# Designing a minibinder for a maleylpyruvate isomerase family enzyme

The target is a mycothiol-dependent enzyme of the maleylpyruvate isomerase family, from Actinomycetes.

Target sequence: MKFPNEDDLRRERTRFMTMIESLTDDEFENGTTLCDGWTPRDVLAHIVGTDKLSNYLKPSGMTISRGNAAMVRGSHELSRAELTAQGWAAAEKPSIDGRMMAWLYAGDCAMHHQDVLRGLGKPHDVPAESAAAIFREGKAWRYLNAKPMRNRVIPTTPGGEPWGRGPEVRGTTEALALWMAGRRGLESELEFR

Starting binder: DKEIREFAKAFVKFLKENGLEEEGFSPASLLLFIKEVIKKYGKNSKYAKKILKGLKKFRKYFL

Predicted structure:
Amino acid sequence: MKFPNEDDLRRERTRFMTMIESLTDDEFENGTTLCDGWTPRDVLAHIVGTDKLSNYLKPSGMTISRGNAAMVRGSHELSRAELTAQGWAAAEKPSIDGRMMAWLYAGDCAMHHQDVLRGLGKPHDVPAESAAAIFREGKAWRYLNAKPMRNRVIPTTPGGEPWGRGPEVRGTTEALALWMAGRRGLESELEFR
Amino acid sequence: DKEIREFAKAFVKFLKENGLEEEGFSPASLLLFIKEVIKKYGKNSKYAKKILKGLKKFRKYFL
């Protein structure tokens, strides 16, 4: 049985895991990401934990925020090898929840991939299809946060399209998307007019 | 579209009430929101049907 965007999810999770494998232990365990307070380990733990929605049913995770925190804390009981094995399993054989929600999970993964690379100060060029997934999620988040269309965003790279109304903001597709999603520190990559 | 706006307002309110603004829009938060709506109002209620219709339109329009 095949769900929409299922191949995109496998692609994005595989790209993410390939990047995780490339990190030094210090980068993985102690590095910063754009997700405030999260190391690359913590971001991976989040991706693994959200693959199965039943993980939010544990007693320590009775609310969503407590569930996320519990997954991150619990991942510190695992070795890097154990956690990355779980990440590869999620990339190669996403759960039924992940496959059904692939239209969201693919962009979420691609955005977190950016969070890790940018937090570590590494090169973060992305394929157009990954940028497109990030951009769709960024637009959705801008709309949901009631901070819509106060700017017209103009992507300078493939994967996005001009969107919104108002003073122009130019940048790469993924930088605009991260900014629309509320990530801080993107302003140096954007041109405000 | 009123149905997308009603879904979005309800979902953002759910996120704020549960301290989830940073976790934000994710498969997990969305599914838990849907479960909350069904639990509180019933699967077949007019309100739950309207929220789910708005979600379906939201997915089509943005994703």

All structures and effects here come from comparing computer predictions, not from measurement.

## The loop before helix 2 and its neighbours

Computed against the starting binder, P27→M is negative for binding. The binder's proline, early in helix 2, rests against target L104 and Y105, and its compact, rigid ring may suit both that surface and the start of a helix. The methionine design cannot be placed reliably on the target, so its contacts are unknown. The starting binder remains the parent, the best design so far and the one to which swaps are applied.

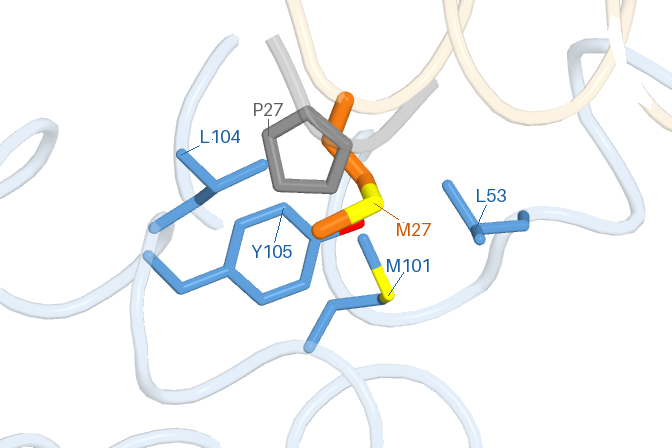
P27→M, with the old side chain in gray, the new one in orange, and target L53, M101, L104 and Y105 in blue. Throughout, dashed lines are the polar contacts of just the one model drawn; the text follows the consensus of the predictions, so the two can differ.

The swap F25→W is predicted to leave an equally good binder. In the binder's loop, F25 lies against target L104, W141 and L144. Tryptophan keeps these partners and reaches A140 too, but the larger ring brings no evident benefit and is not adopted.

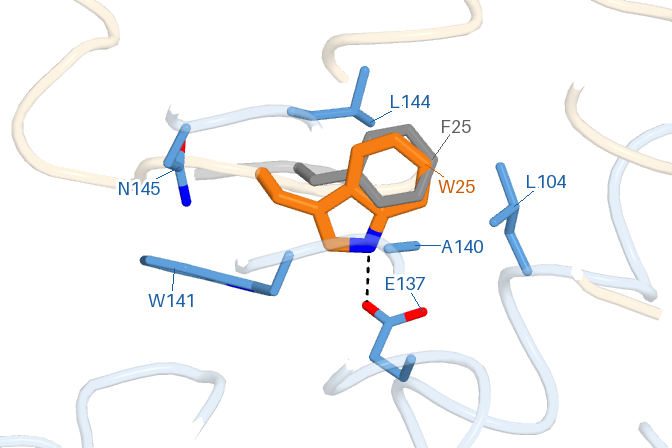
F25→W among target L104, A140, W141 and L144.

With F25→L, modelled binding shows no real change from the parent. Leucine holds on to target W141 and L144 while trading L104 for A140. This patch seems to accept aliphatic as well as aromatic hydrophobic side chains. The parent keeps F25.

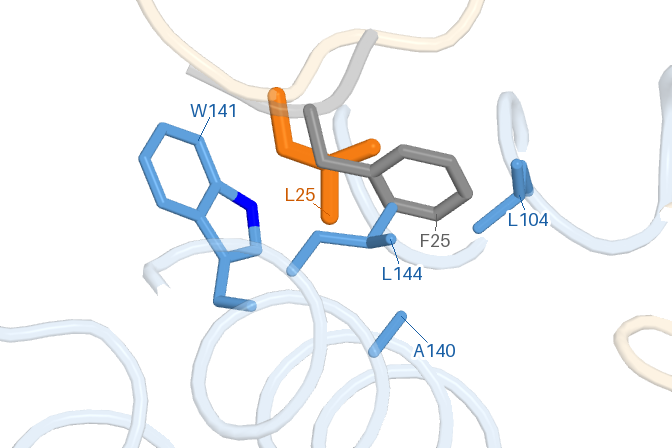
F25→L beside target L104, A140, W141 and L144.

G24→I is expected to be neutral for binding. The loop glycine only grazes target W141, whereas isoleucine leans on target L144, and binder F25 picks up target E137. The added contacts yield no clear gain, so glycine stays.

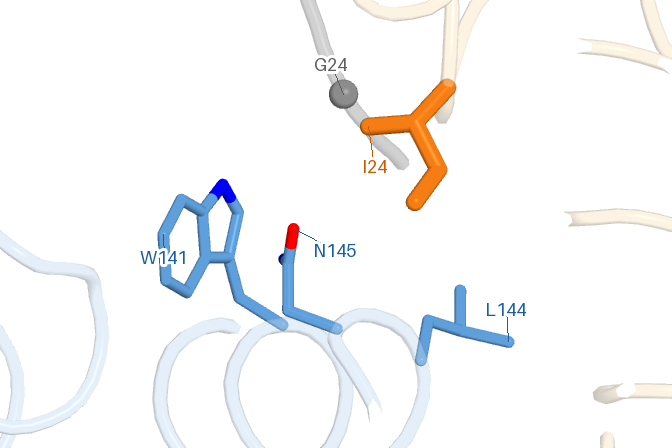
G24→I near target W141, L144 and N145.

If V12→M were made, predicted binding would be essentially untouched. From binder helix 1, the longer methionine settles against target L144, which valine hardly reaches. Meanwhile binder L30 loses target W103, perhaps offsetting the new contact. The swap is set aside.

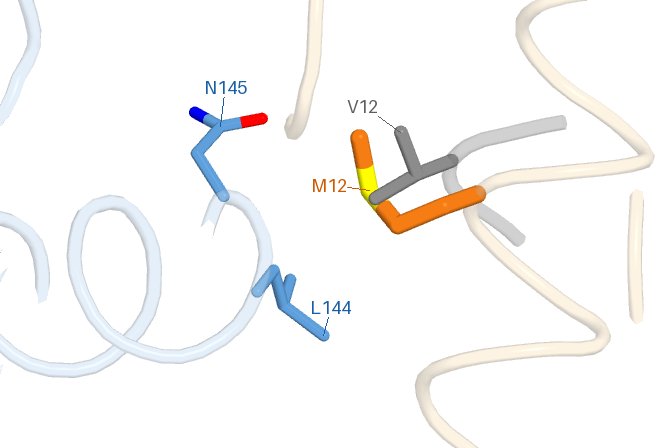
V12→M near target L144 and N145.

According to the structural model, A8→M + F25→L decreases binding. In the parent, A8 of helix 1 just brushes target Y143 and L144, close to the patch covered by binder F25. The new design has no trustworthy bound arrangement to inspect. Because F25→L alone is tolerated, the likely difficulty is the bulkier M8, by itself or together with L25. Neither swap is kept.

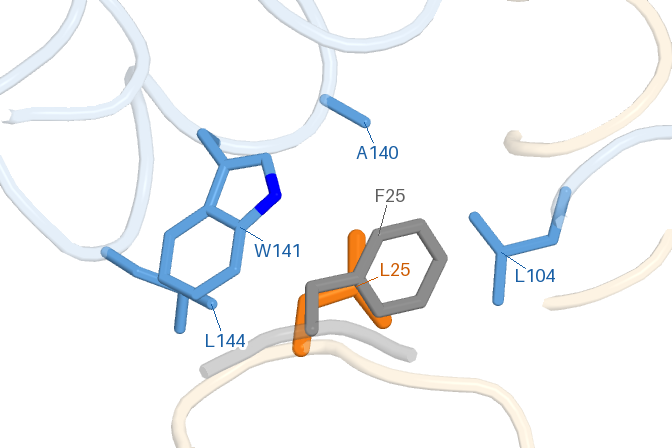
F25→L, from the paired swap, with target L104, A140, W141 and L144.

## Helix 2 and the C-terminal end

Computed against the parent, S29→N + F62→I is strongly positive for binding. On binder helix 2, N29 rests on target I64, which serine scarcely meets. On helix 3, I62 retains target K139 and A140, exchanges Y143 for R136, and makes a backbone hydrogen bond to K139.

Elsewhere, binder Y61 takes up target Y143 and binder P27 gains target E137. Binder A28 moves from target Y56 to T50, and binder L30 leaves target W103. The smaller isoleucine may let helix 3 seat more closely, but neither swap is tested alone, so the credit cannot be divided. This design becomes the parent.

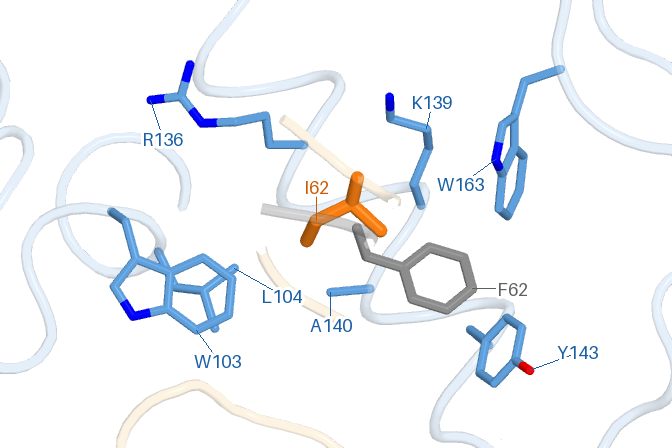
F62→I with target W103, R136, K139, A140 and Y143.

Swapping in L63→S is predicted to give a stronger binder. The binder's terminal leucine lies against target R136, while serine only skims R136 and K139. The contacts do not explain the gain, although a small polar residue may be more comfortable beside these charged side chains. S63 is carried forward.

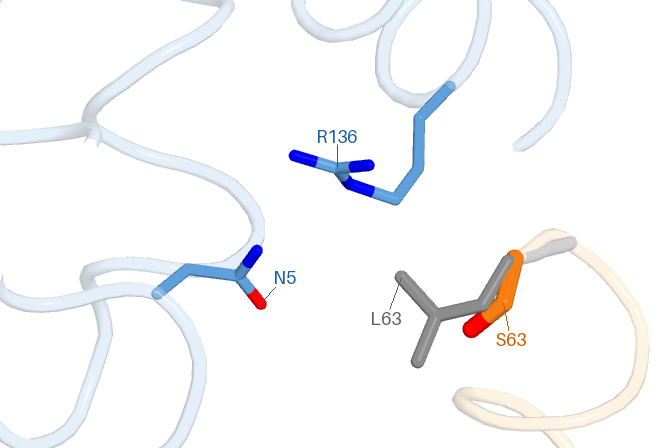
L63→S near target N5 and R136.

## The faces of helices 1 and 3

F7→K marks a large regression from the parent in modelled binding. The phenylalanine on binder helix 1 touches target L144, whereas lysine finds no lasting partner on the target. A flexible, charged side chain is probably a poor match for this nonpolar spot, and it may also disturb the binder's own packing. F7 stays.

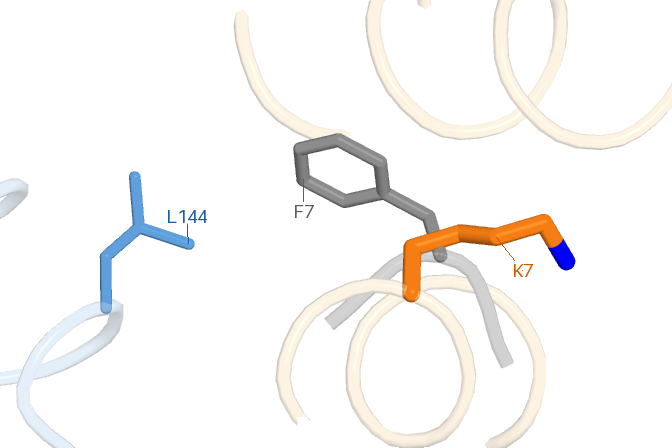
F7→K beside target L144.

I4→E + R59→V is expected to be highly detrimental to binding. Binder I4 sits against target Y143, which glutamate all but loses. Binder R59 spans target P4 and W103, while the shorter valine reaches only W103. Binder A8 and L55 also lose target Y143 and W103, respectively, and a new hydrogen bond from binder E23 to target N68 does not compensate. Thinner coverage of these aromatic rings is a plausible cause, though either swap could dominate. Both are dropped.

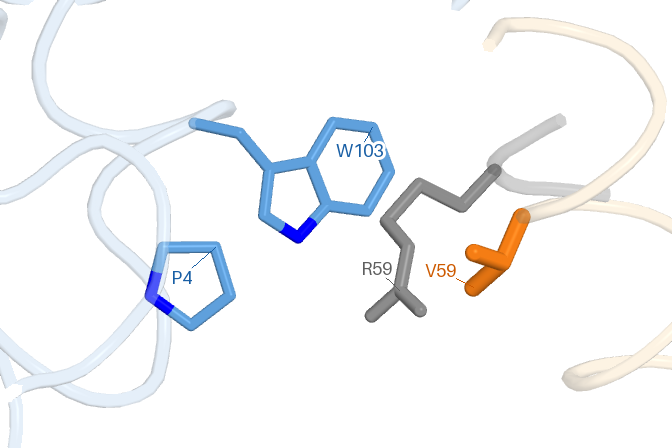
R59→V with target P4 and W103.

If L55→R + I62→L were made, predicted binding would be compromised. On binder helix 3, arginine keeps only a glancing contact with target W103, where leucine fits against the ring. Binder I62 also touches W103 in the current parent. L62 gives that up, while preserving target R136, K139, A140 and the backbone hydrogen bond. Binder F7 loses target L144 as well. Both swaps retreat from W103, which may explain the result without singling out either. The parent is unchanged.

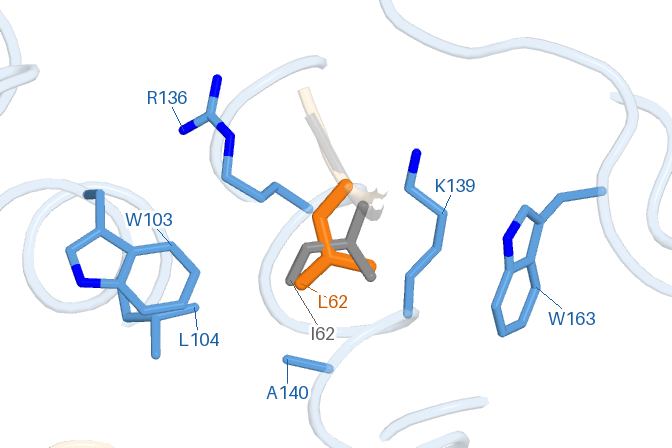
I62→L among target W103, R136, K139 and A140.

## The loop and its flanking helices

In the structural model, F25→S decreases binding. The parent's F25 now covers target L104, A140, W141 and L144 and makes a backbone hydrogen bond to N145. Serine keeps only W141, through packing and a backbone hydrogen bond.

Contacts shift around it: binder F11 and P27 gain target W141, and binder A28 gains target Y56, while binder F7 loses target L144 and binder P27 loses target E137. Since leucine and tryptophan are each tolerated in the starting binder, position 25 appears to need hydrophobic bulk more than a particular shape. F25 is retained.

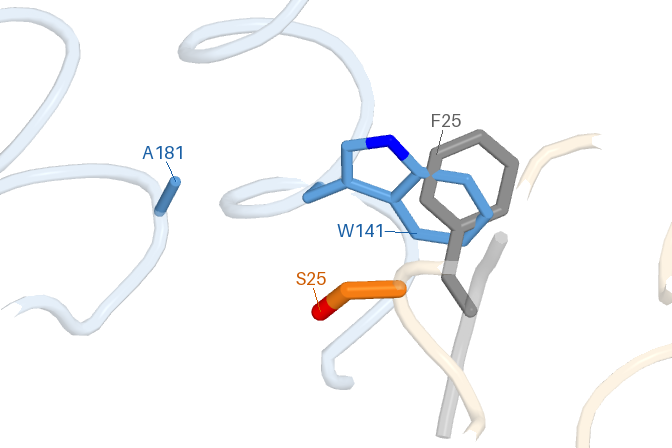
F25→S with target W141 and A181, the old binder superimposed on the new pose.

Computed against the parent, A28→S is flat for binding. Either residue on binder helix 2 touches target I64, and the serine adds a hydrogen bond to target Y105, while binder P27 loses target D108. The new bond may only repay the cost of taking a hydroxyl out of water. Alanine stays.

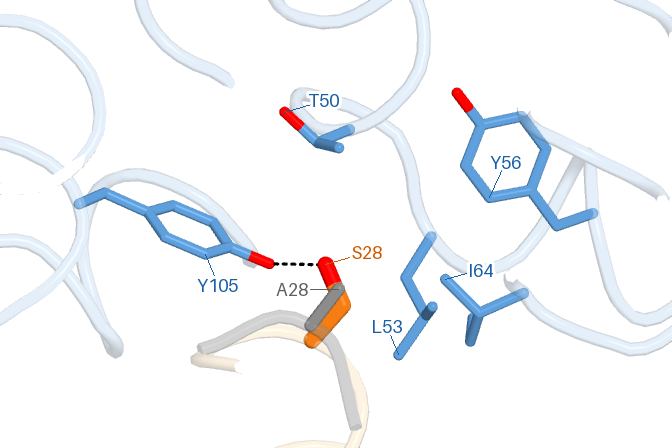
A28→S near target Y56, I64 and Y105.

Swapping in R5→V is predicted to leave the binder about as good as before. Both side chains on binder helix 1 make only marginal contact with target Y143, which suggests that this position contributes little to the interface. The parent keeps R5.

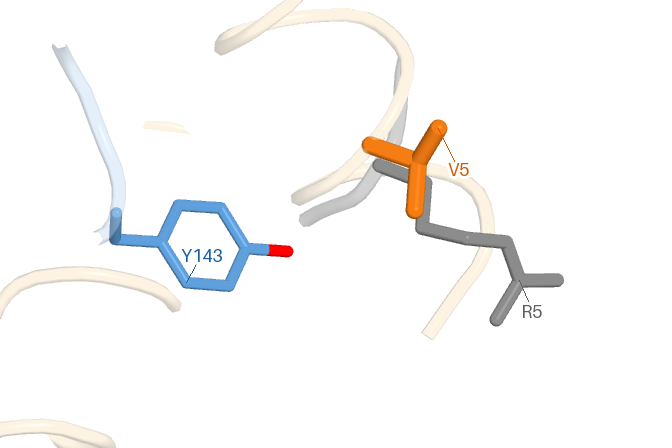
R5→V beside target Y143.

E23→D + Y61→F is a step back from the parent in modelled binding. In the binder's loop, E23 hydrogen-bonds to target S65, including its backbone, and the shorter aspartate hardly reaches that residue. On helix 3, F61 keeps the tyrosine's contacts with target Y143 and W163. Binder F7 also loses target L144, and binder F25 loses target L104 and the bond to N145. The contacts point toward the shortened acid, but a role for the missing tyrosine hydroxyl cannot be excluded. Neither swap is kept.

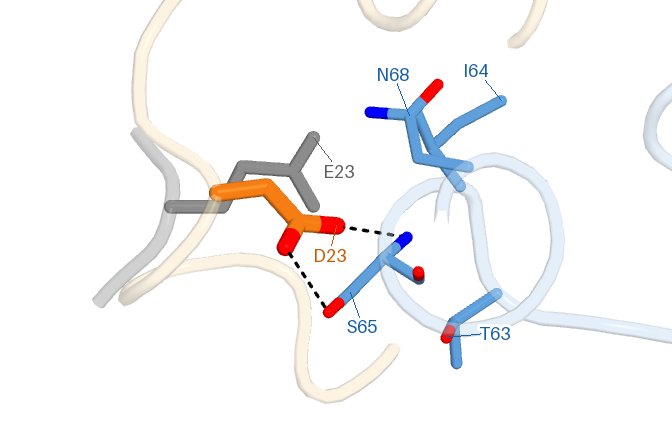
E23→D near target T63, I64, S65 and N68.

V12→R + K35→R is expected to be beneficial for binding. Where binder V12 merely brushes target L144, R12 hydrogen-bonds to the backbone of Y143 and L144 and rests on A146. On binder helix 2, position 35 trades a salt bridge with target D97 for a hydrogen bond to the backbone of target G61.

Binder E23 gains contact with target G67 and hydrogen bonds to N68, while binder F7 and P27 lose target L144 and E137, respectively. Arginine's reach and hydrogen-bond donors plausibly suit exposed backbone carbonyls, although the share of each swap is unknown. Both are carried forward.

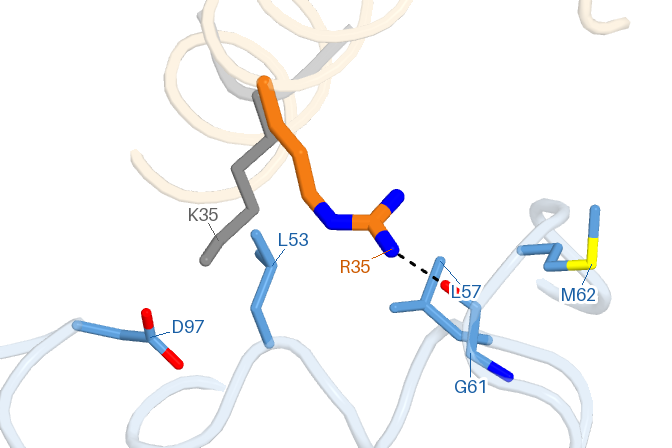
K35→R with target L53, L57, G61, M62 and D97.

## The whole interface

The best design overall carries V12→R + S29→N + K35→R + F62→I + L63→S. It is predicted to bind far better than the starting binder, and its interface is modelled with confidence.

Final binder: DKEIREFAKAFRKFLKENGLEEEGFSPANLLLFIREVIKKYGKNSKYAKKILKGLKKFRKYIS

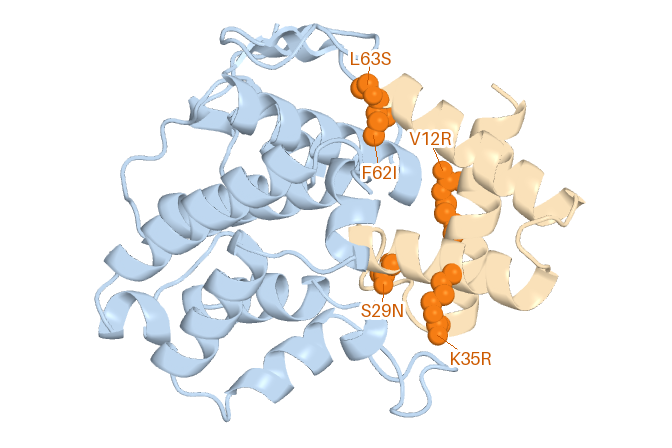
The final complex, with the target in pale blue, the binder in pale orange, and side chains that differ from the start as orange spheres.

The predictions favor a broad hydrophobic face. Binder position 25 calls for a large nonpolar side chain against target L104, A140, W141 and L144. Binder I4, A8, F11, F58 and Y61 gather around target Y143 and L144, while binder L55, F58, R59 and I62 cover target W103. On helix 2, P27 meets target L104 and Y105, and binder L30, L31 and L32 spread over target L53, Y56, I64 and M101.

Around this face, the predictions favor polar side chains long enough to reach their partners: binder R12 and R35 for the target backbone, and binder E23 for target N68. The support for R12 with R35, and for N29 with I62, applies to each pair together. At binder position 63, serine is preferred to leucine.

The single swaps to avoid are methionine at binder position 27, serine at 25 and especially lysine at 7, even though F7 has no steady target contact in the final design. The predictions also disfavor the paired swaps that enlarge binder A8, shorten binder E23, or pull the binder away from target W103 and Y143.